The target is a YhcH/YjgK/YiaL family protein from Brachyspira.

Target sequence: MILKPIKSEFNQNFHDTIWKAKNYIREHYEELKKLPNGKHLLDKEICEGAFINVTEYDNKDNPPWESHLKYVDVQIIFEGSEDFIIANTSTLKPKTYDEASDYHDWEGEGTLRLTLSQGEMLILLPYDAHRVGLPPKSGKNHVKKAIVKVPYKD

Starting minibinder: MPFILENIGASIDGFYLEGDYLVVVYEDENGEEKEKRIKFSDKSDEERQEIIDEVKEAMREIYRREEQ

Co-folded model of the target and the binder:
């Protein structure tokens, strides 16, 4: 997993399409905040098959584990904040994979917890299992967010 | 500033996990990107969480200053 400031101009040598997504988000964050809820294609802006999901919800007390095999998540916050619990999939017991939704669920304990807030992006690779939407230490709140989905290669 | 972040200075540019390490990215006095590698594989879950919390707090401090 990678946590970066949205305003970061530095690119680590990691994966070309992830850095395209990062740079796109940096340059267009205020425009992205104006998108209506739902799925929006980013084929031309990032790469073929890339898209952004815009959603909102109140914090969750006991979200399930999830990971994704076909996409890298680049998660950003527009309003509020939320905690993630993160674990490498190698430390969890696999349950099922739903190919249509690209949703893999898991069983086990995660020990790494962090808050995602405005001005930050969280990049989750296929081996980054996560429980998303938990209340931050500051208390429960309403979250408006986006997940940029970038097709995973290698 | 905590001991593990002592020499990073004023500009943390995020972090990532790579193998056995937490890698903290920062900008040095000359504006060059640098990395500090902290071995996580030999630490308890509590120690790992403490380090992450410290890096996040240091990042929040820097961004708060820049918003002014």

All structures and outcomes here are computational predictions, untested by experiment.

## Round 1: I12R, F15M, Y16N and I52M

On the binder's first strand, I12 grazes target P5, F15 rests on target M1 and L3 while pairing backbones with L3, and Y16 covers target I2. I52, on the binder's second helix, meets target L112.

The variant with all four mutations is predicted to bind far less tightly than the starting design, which remains the current lead. No reliable binding mode emerges. Changing so many hydrophobic side chains may undermine the fit, but no single mutation can be blamed.

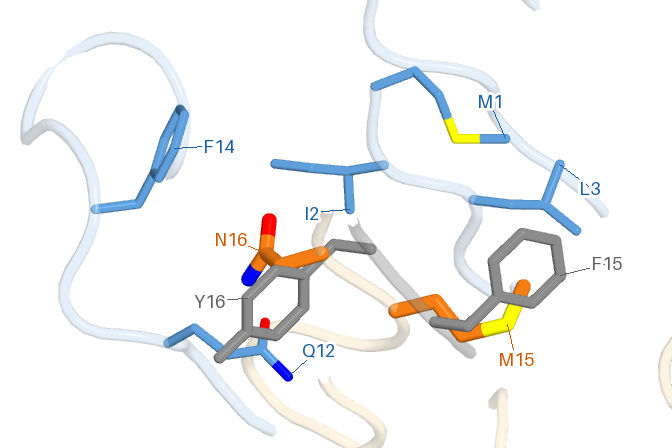
F15M and Y16N overlaid on the earlier pose near target M1, I2 and L3, with old side chains gray, new ones orange and target residues blue. Here and below, any dashes link polar atoms that lie close in one sampled model; some don't hold up in repeat predictions, and the text doesn't count them.

## Round 2: E33L

E33, on the binder's third strand, lies against target F10 and hydrogen-bonds to target Q12. For the E33L variant, predicted affinity holds steady, and the current lead stays. Leucine keeps the F10 contact without the hydrogen bond, suggesting that this bond adds little.

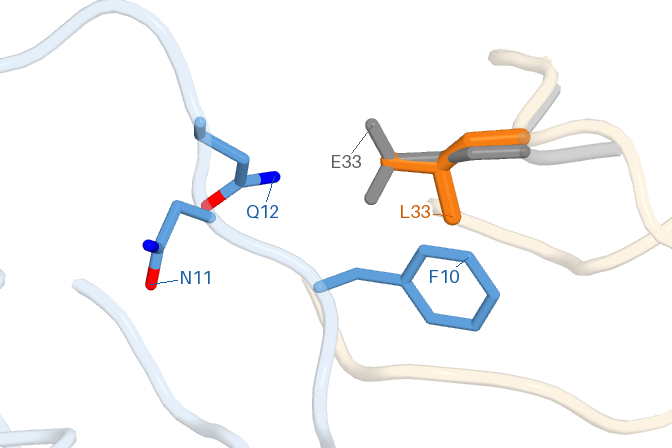
E33L beside target F10, N11 and Q12.

## Round 3: V25E

V25, on the binder's second strand, touches target Q12. As a result of V25E, computed affinity is neither gained nor lost, so valine stays. The glutamate forms a salt bridge with target K4, while binder E33 loses its hydrogen bond to target Q12. The gain may simply be offset by the cost of drawing charges out of water.

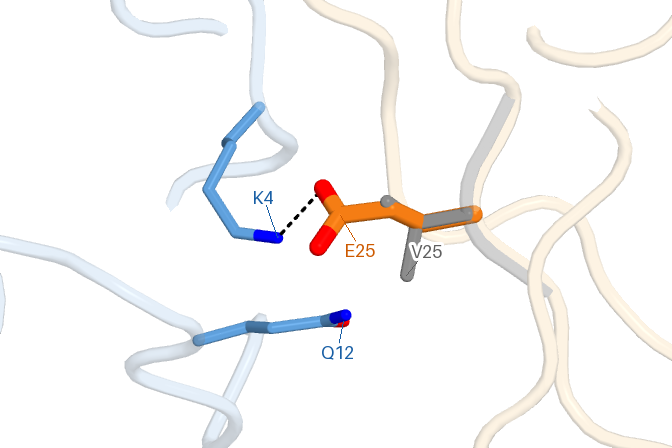
V25E with target K4 and Q12.

## Round 4: Y16L

Binder Y16 sits against I2, on a target strand. The prediction for Y16L is essentially unaltered binding, and the mutation is not kept. Leucine covers I2 too, so this contact apparently needs no aromatic ring.

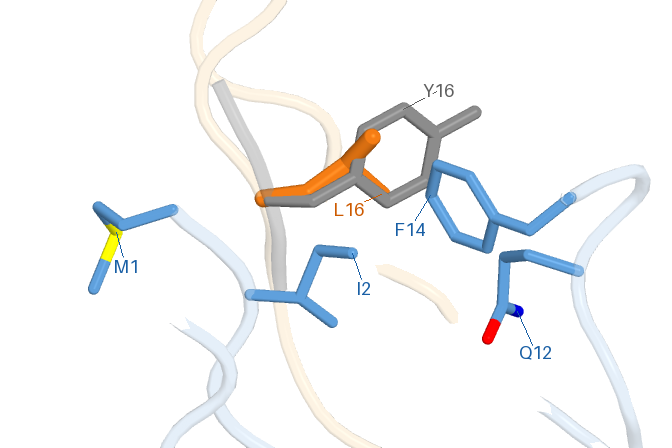
Y16L near target M1, I2, Q12 and F14.

## Round 5: G14I

G14, in the binder's first strand, only brushes target L3, K4 and P5. The bottom line on G14I is much poorer predicted binding, and glycine stays.

Isoleucine reaches target I2, K4 and F10, and new packing appears elsewhere, but neighboring binder D13 loses its polar links to target K4 and S8. A branched side chain probably crowds a spot where glycine lets the chains sit close. More contacts need not mean a better fit.

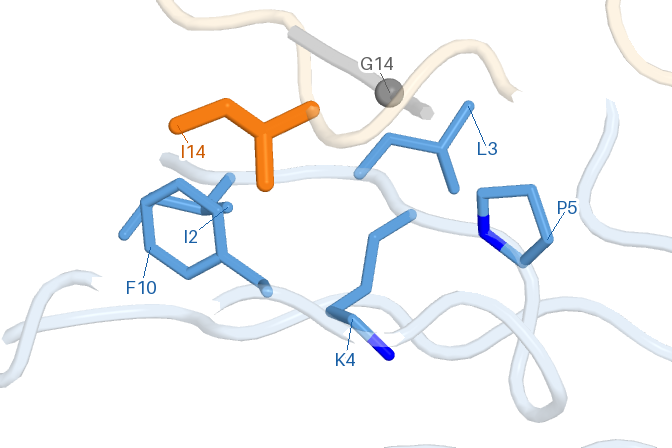
G14I among target I2, L3, K4, P5 and F10.

## Round 6: M59S

From the binder's second helix, M59 leans on target L3 and P5. Applied to the current lead, M59S strongly disfavors binding in the model and is dropped.

Serine makes no lasting target contact, and binder D13 lets go of target K4. The small, polar side chain is probably unable to cover this hydrophobic patch.

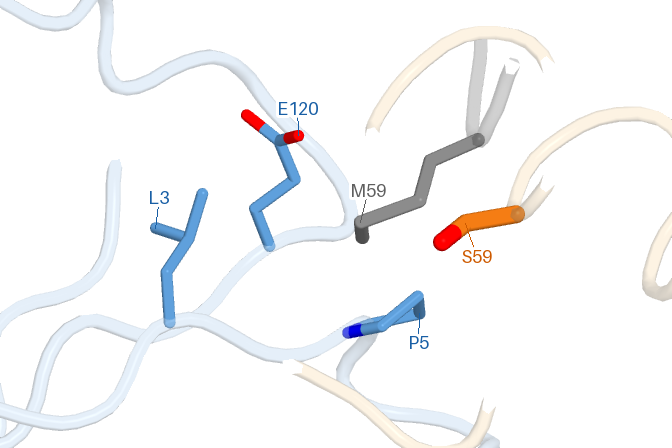
M59S with target L3, P5 and E120.

## Round 7: M59E

The same binder methionine, over target L3 and P5, now becomes glutamate. The modelled M59E complex is far weaker than the current lead's, so methionine stays.

The binder shifts: E59 contacts target K4 and P5 and forms a salt bridge with K4, binder F15 pairs backbones with target M1, and binder D13 loses its polar links. As with serine, position 59 no longer covers target L3, and a salt bridge seems a poor substitute.

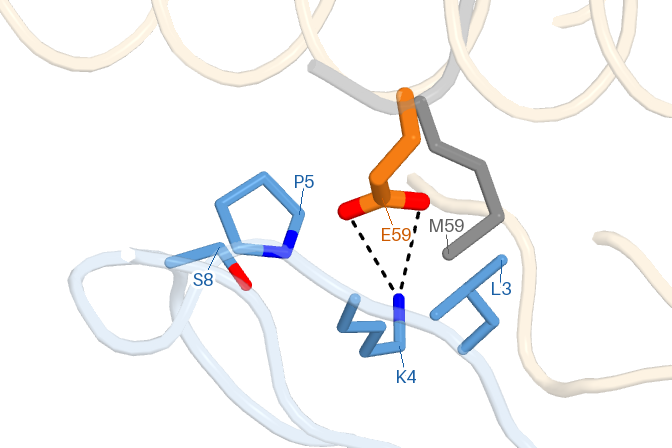
M59E near target L3, K4, P5 and S8, with the old binder overlaid on the new pose.

## Round 8: Y16M, Q49T, K56M and M59K

Binder Y16 touches target I2. Along the binder's second helix, Q49 hydrogen-bonds to the backbone of target R113, and M59 covers target L3 and P5. Binder K56 lies on target L3, bonds to the T115 backbone and forms a salt bridge with E120.

For this variant, predicted affinity declines sharply, and the current lead stands. The model cannot place the binder with confidence. A charge at 59 is a plausible culprit given round 7, though the other mutations may contribute.

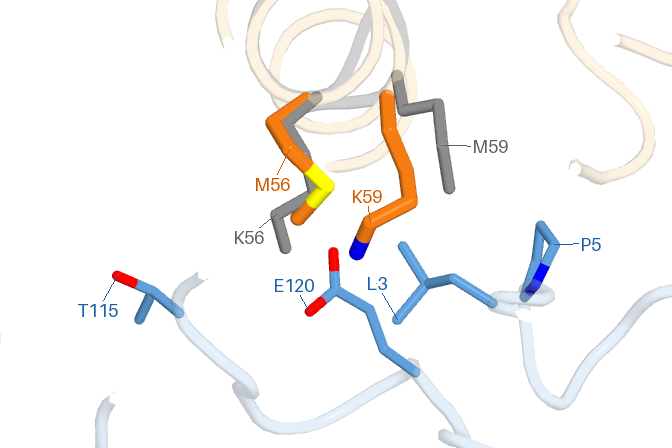
M59K and K56M overlaid on the earlier pose near target L3, P5, T115 and E120.

## Round 9: F15H, E27K, G31A and D53L

Binder F15 nestles against target M1 and L3, and binder E27 against target F10. Binder G31 and D53 just skim target F10 and R113, respectively.

As a result of these mutations, much of the predicted affinity is lost, and none is kept. There is no dependable pose to inspect. A more polar ring at 15 may suit its hydrophobic neighbors poorly, but this round does not isolate that effect.

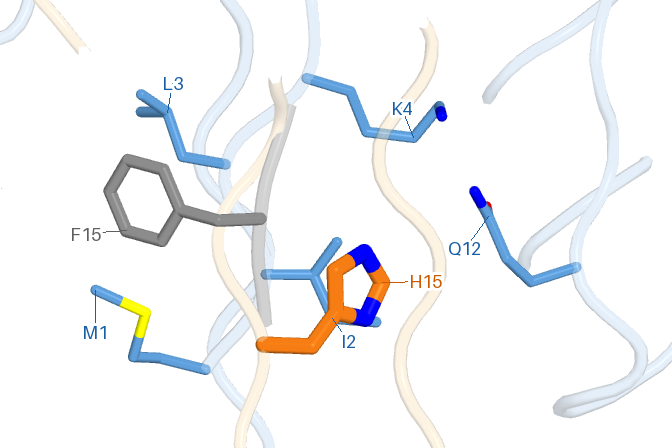
F15H overlaid on the earlier pose beside target M1, I2, L3 and K4.

## Round 10: D13N

Binder D13 holds target K4 through a backbone hydrogen bond and a salt bridge, hydrogen-bonds to target S8 and touches target F10. The model's verdict on D13N is about the same binding, so aspartate stays.

Asparagine gives up K4 and settles against S8 with a backbone hydrogen bond. Binder Y16 and V25 take over from E27 against target F10, and binder E33 bonds to the backbone of target N11. These adjustments may compensate for the missing salt bridge.

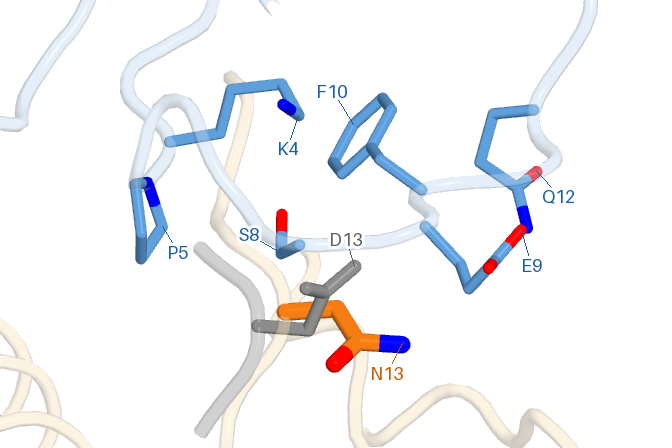
D13N with target K4, S8 and F10.

## Round 11: I52L

I52, on the binder's second helix, rests on L112 in a target loop. The bottom line on I52L is improved predicted binding, and this variant becomes the current lead.

Leucine makes only light contact with target L112, R113 and L114, so the contacts do not explain the gain. One possibility is that leucine, which branches farther from the backbone, sits more comfortably in a helix.

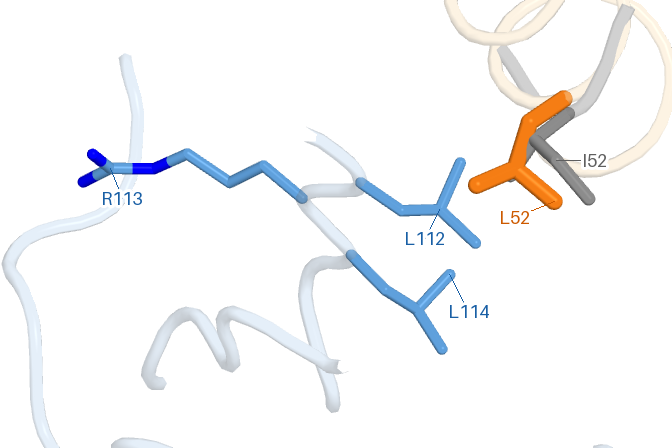
I52L beside target L112, R113 and L114.

## Round 12: D13N, L17M, Q49M and D53A

Binder D13 engages target K4, S8 and F10, and binder L17 pairs backbones with target M1. Binder Q49 bonds to and lies against target R113, which binder D53 grazes. Applied to the current lead, the set is predicted to disfavor binding heavily and is discarded.

M17 preserves the contacts with target M1, but N13 holds only target S8, and M49 and A53 have no stable partner. Since D13N alone is neutral in round 10, losing the grip on target R113 is a reasonable suspect, although the mutations may act together.

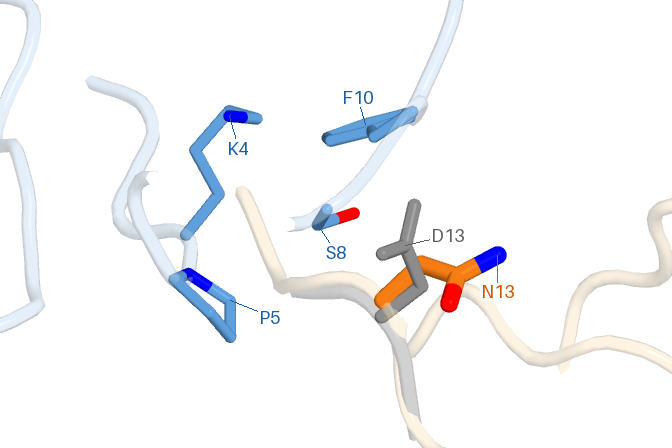
D13N near target K4, P5, S8 and F10.

## Round 13: D13E, Y16R, V25E and Y63W

In the current lead, D13 engages target K4, S8 and F10, Y16 touches target I2 and Q12, and V25 also meets Q12. Y63, on the binder's second helix, rests on target G119. This variant is predicted to bind more tightly and becomes the current lead, adding all four mutations to I52L.

E13 hydrogen-bonds to target K4 and S8 and still touches F10, while E25 supplies the K4 salt bridge and also meets F10. R16 keeps the contact with target I2, and W63 spreads over target P5, K7 and S8. Binder E27, E33 and D45 give up contacts with target F10, Q12 and T111, respectively.

The broader ring and the sharing of K4 between glutamates may both help. No mutation earns sole credit, and V25E alone is neutral in round 3.

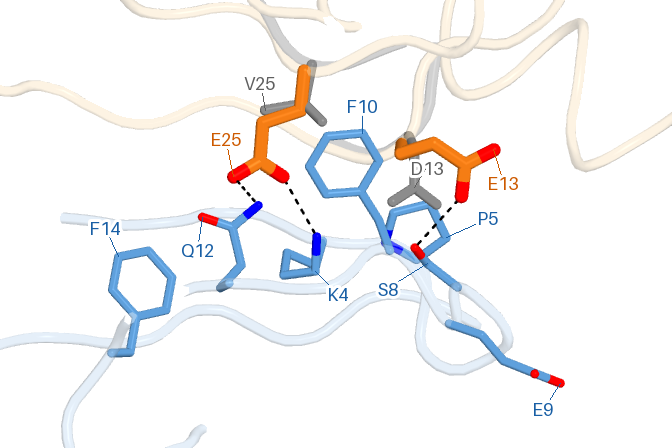
D13E and V25E with target K4, S8, F10 and Q12.

## Round 14: E13K, F15S, E35F and D53A

Binder E13 contacts target K4, S8 and F10, and binder F15 covers target M1 and L3. Binder E35 and D53 lightly touch target Q12 and R113, respectively. For this variant, computed affinity drops steeply, and the current lead is unchanged.

No convincing complex forms in the model. Lysine may repel target K4, and serine would leave hydrophobic surface uncovered, but the effects cannot be separated.

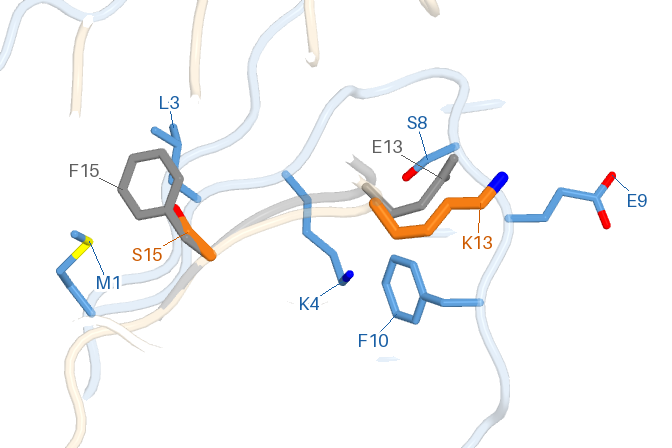
E13K and F15S overlaid on the earlier pose near target M1, L3, K4, S8 and F10.

## Round 15: K34R

K34, on the binder's third strand, scarcely reaches target F10. With K34R, predicted affinity is neither gained nor lost, and lysine stays. Arginine finds no consistent partner, so this swap of like charges is probably too peripheral to matter.

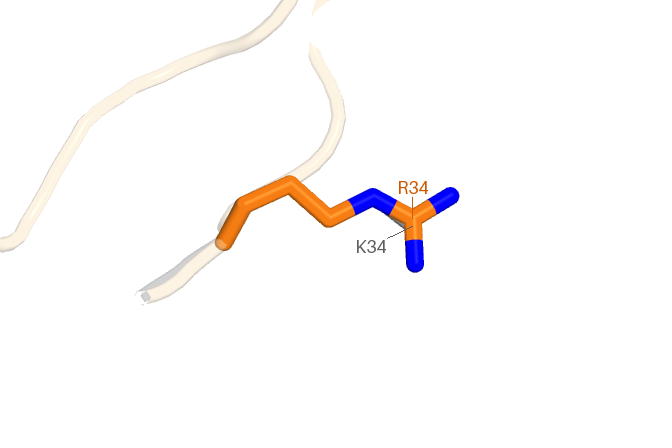
K34R, with no target residue near enough to draw.

## Round 16: L17R, E35H, D45N and R60H

Binder L17 lies against target M1 and pairs with its backbone. Binder E35 skims target Q12, binder D45 target T111, and binder R60 target S117 and E120. The prediction for these mutations is severely impaired binding, and the current lead holds.

R17 retains the contacts with target M1, N45 meets target T111, H60 hydrogen-bonds to target E120, and H35 has no steady partner. Binder F15, however, loses touch with M1. A charge at 17 may disturb that hydrophobic cluster, though the contacts do not clearly explain so large a drop.

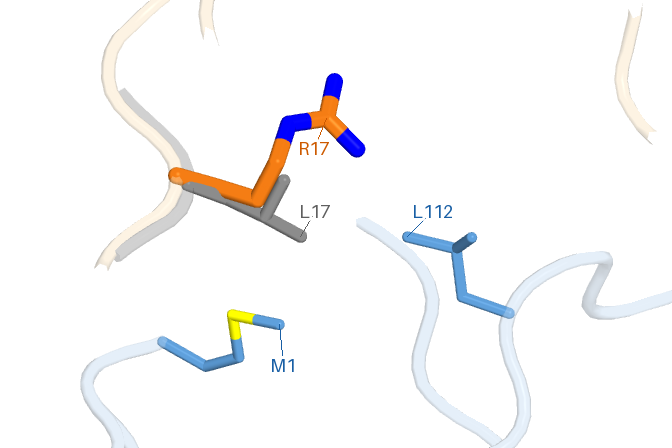
L17R beside target M1 and L112.

## The final design

The best design comes from round 13 and carries D13E, Y16R, V25E, I52L and Y63W. It is predicted to bind better than the start, with a confidently modelled interface.

Final sequence: MPFILENIGASIEGFRLEGDYLVVEYEDENGEEKEKRIKFSDKSDEERQEILDEVKEAMREIWRREEQ

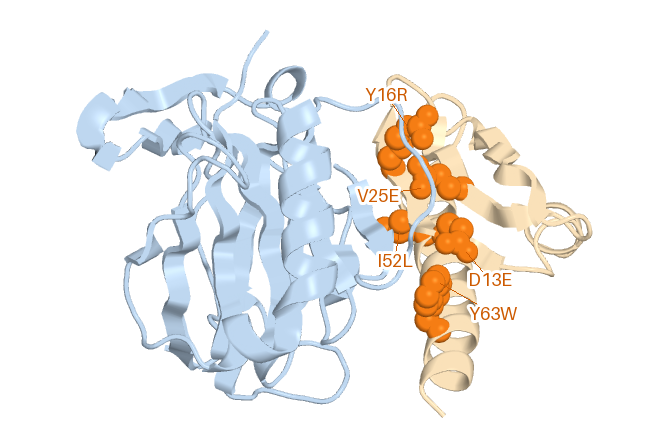
The final complex, with the target pale blue, the binder pale orange and side chains that differ from the start as orange spheres.

## What this target wants

The predictions favor a binder strand that pairs with the target's N-terminus, joining the backbones of binder positions 15 and 17 to target L3 and M1. Phenylalanine and leucine suit those positions, with glycine at 14 apparently leaving room. Binder position 16 is more forgiving: tyrosine, leucine and arginine all cover target I2.

On the binder's second helix, they favor hydrophobic M59 over target L3 and P5, and leucine at 52, which ends up against target L112 and L114. Binder Q49 and K56 supply long polar side chains that reach the target backbone, with K56 also pairing with target E120. Glutamates at 13 and 25 around target K4, and tryptophan at 63 over target P5, are supported as part of a group.

The predictions argue against bulk at binder position 14 and a small polar or charged residue at 59. More tentatively, since the evidence comes from combined mutations, they discourage polar replacements at 15, positive charge at 13 or 17, and giving up Q49.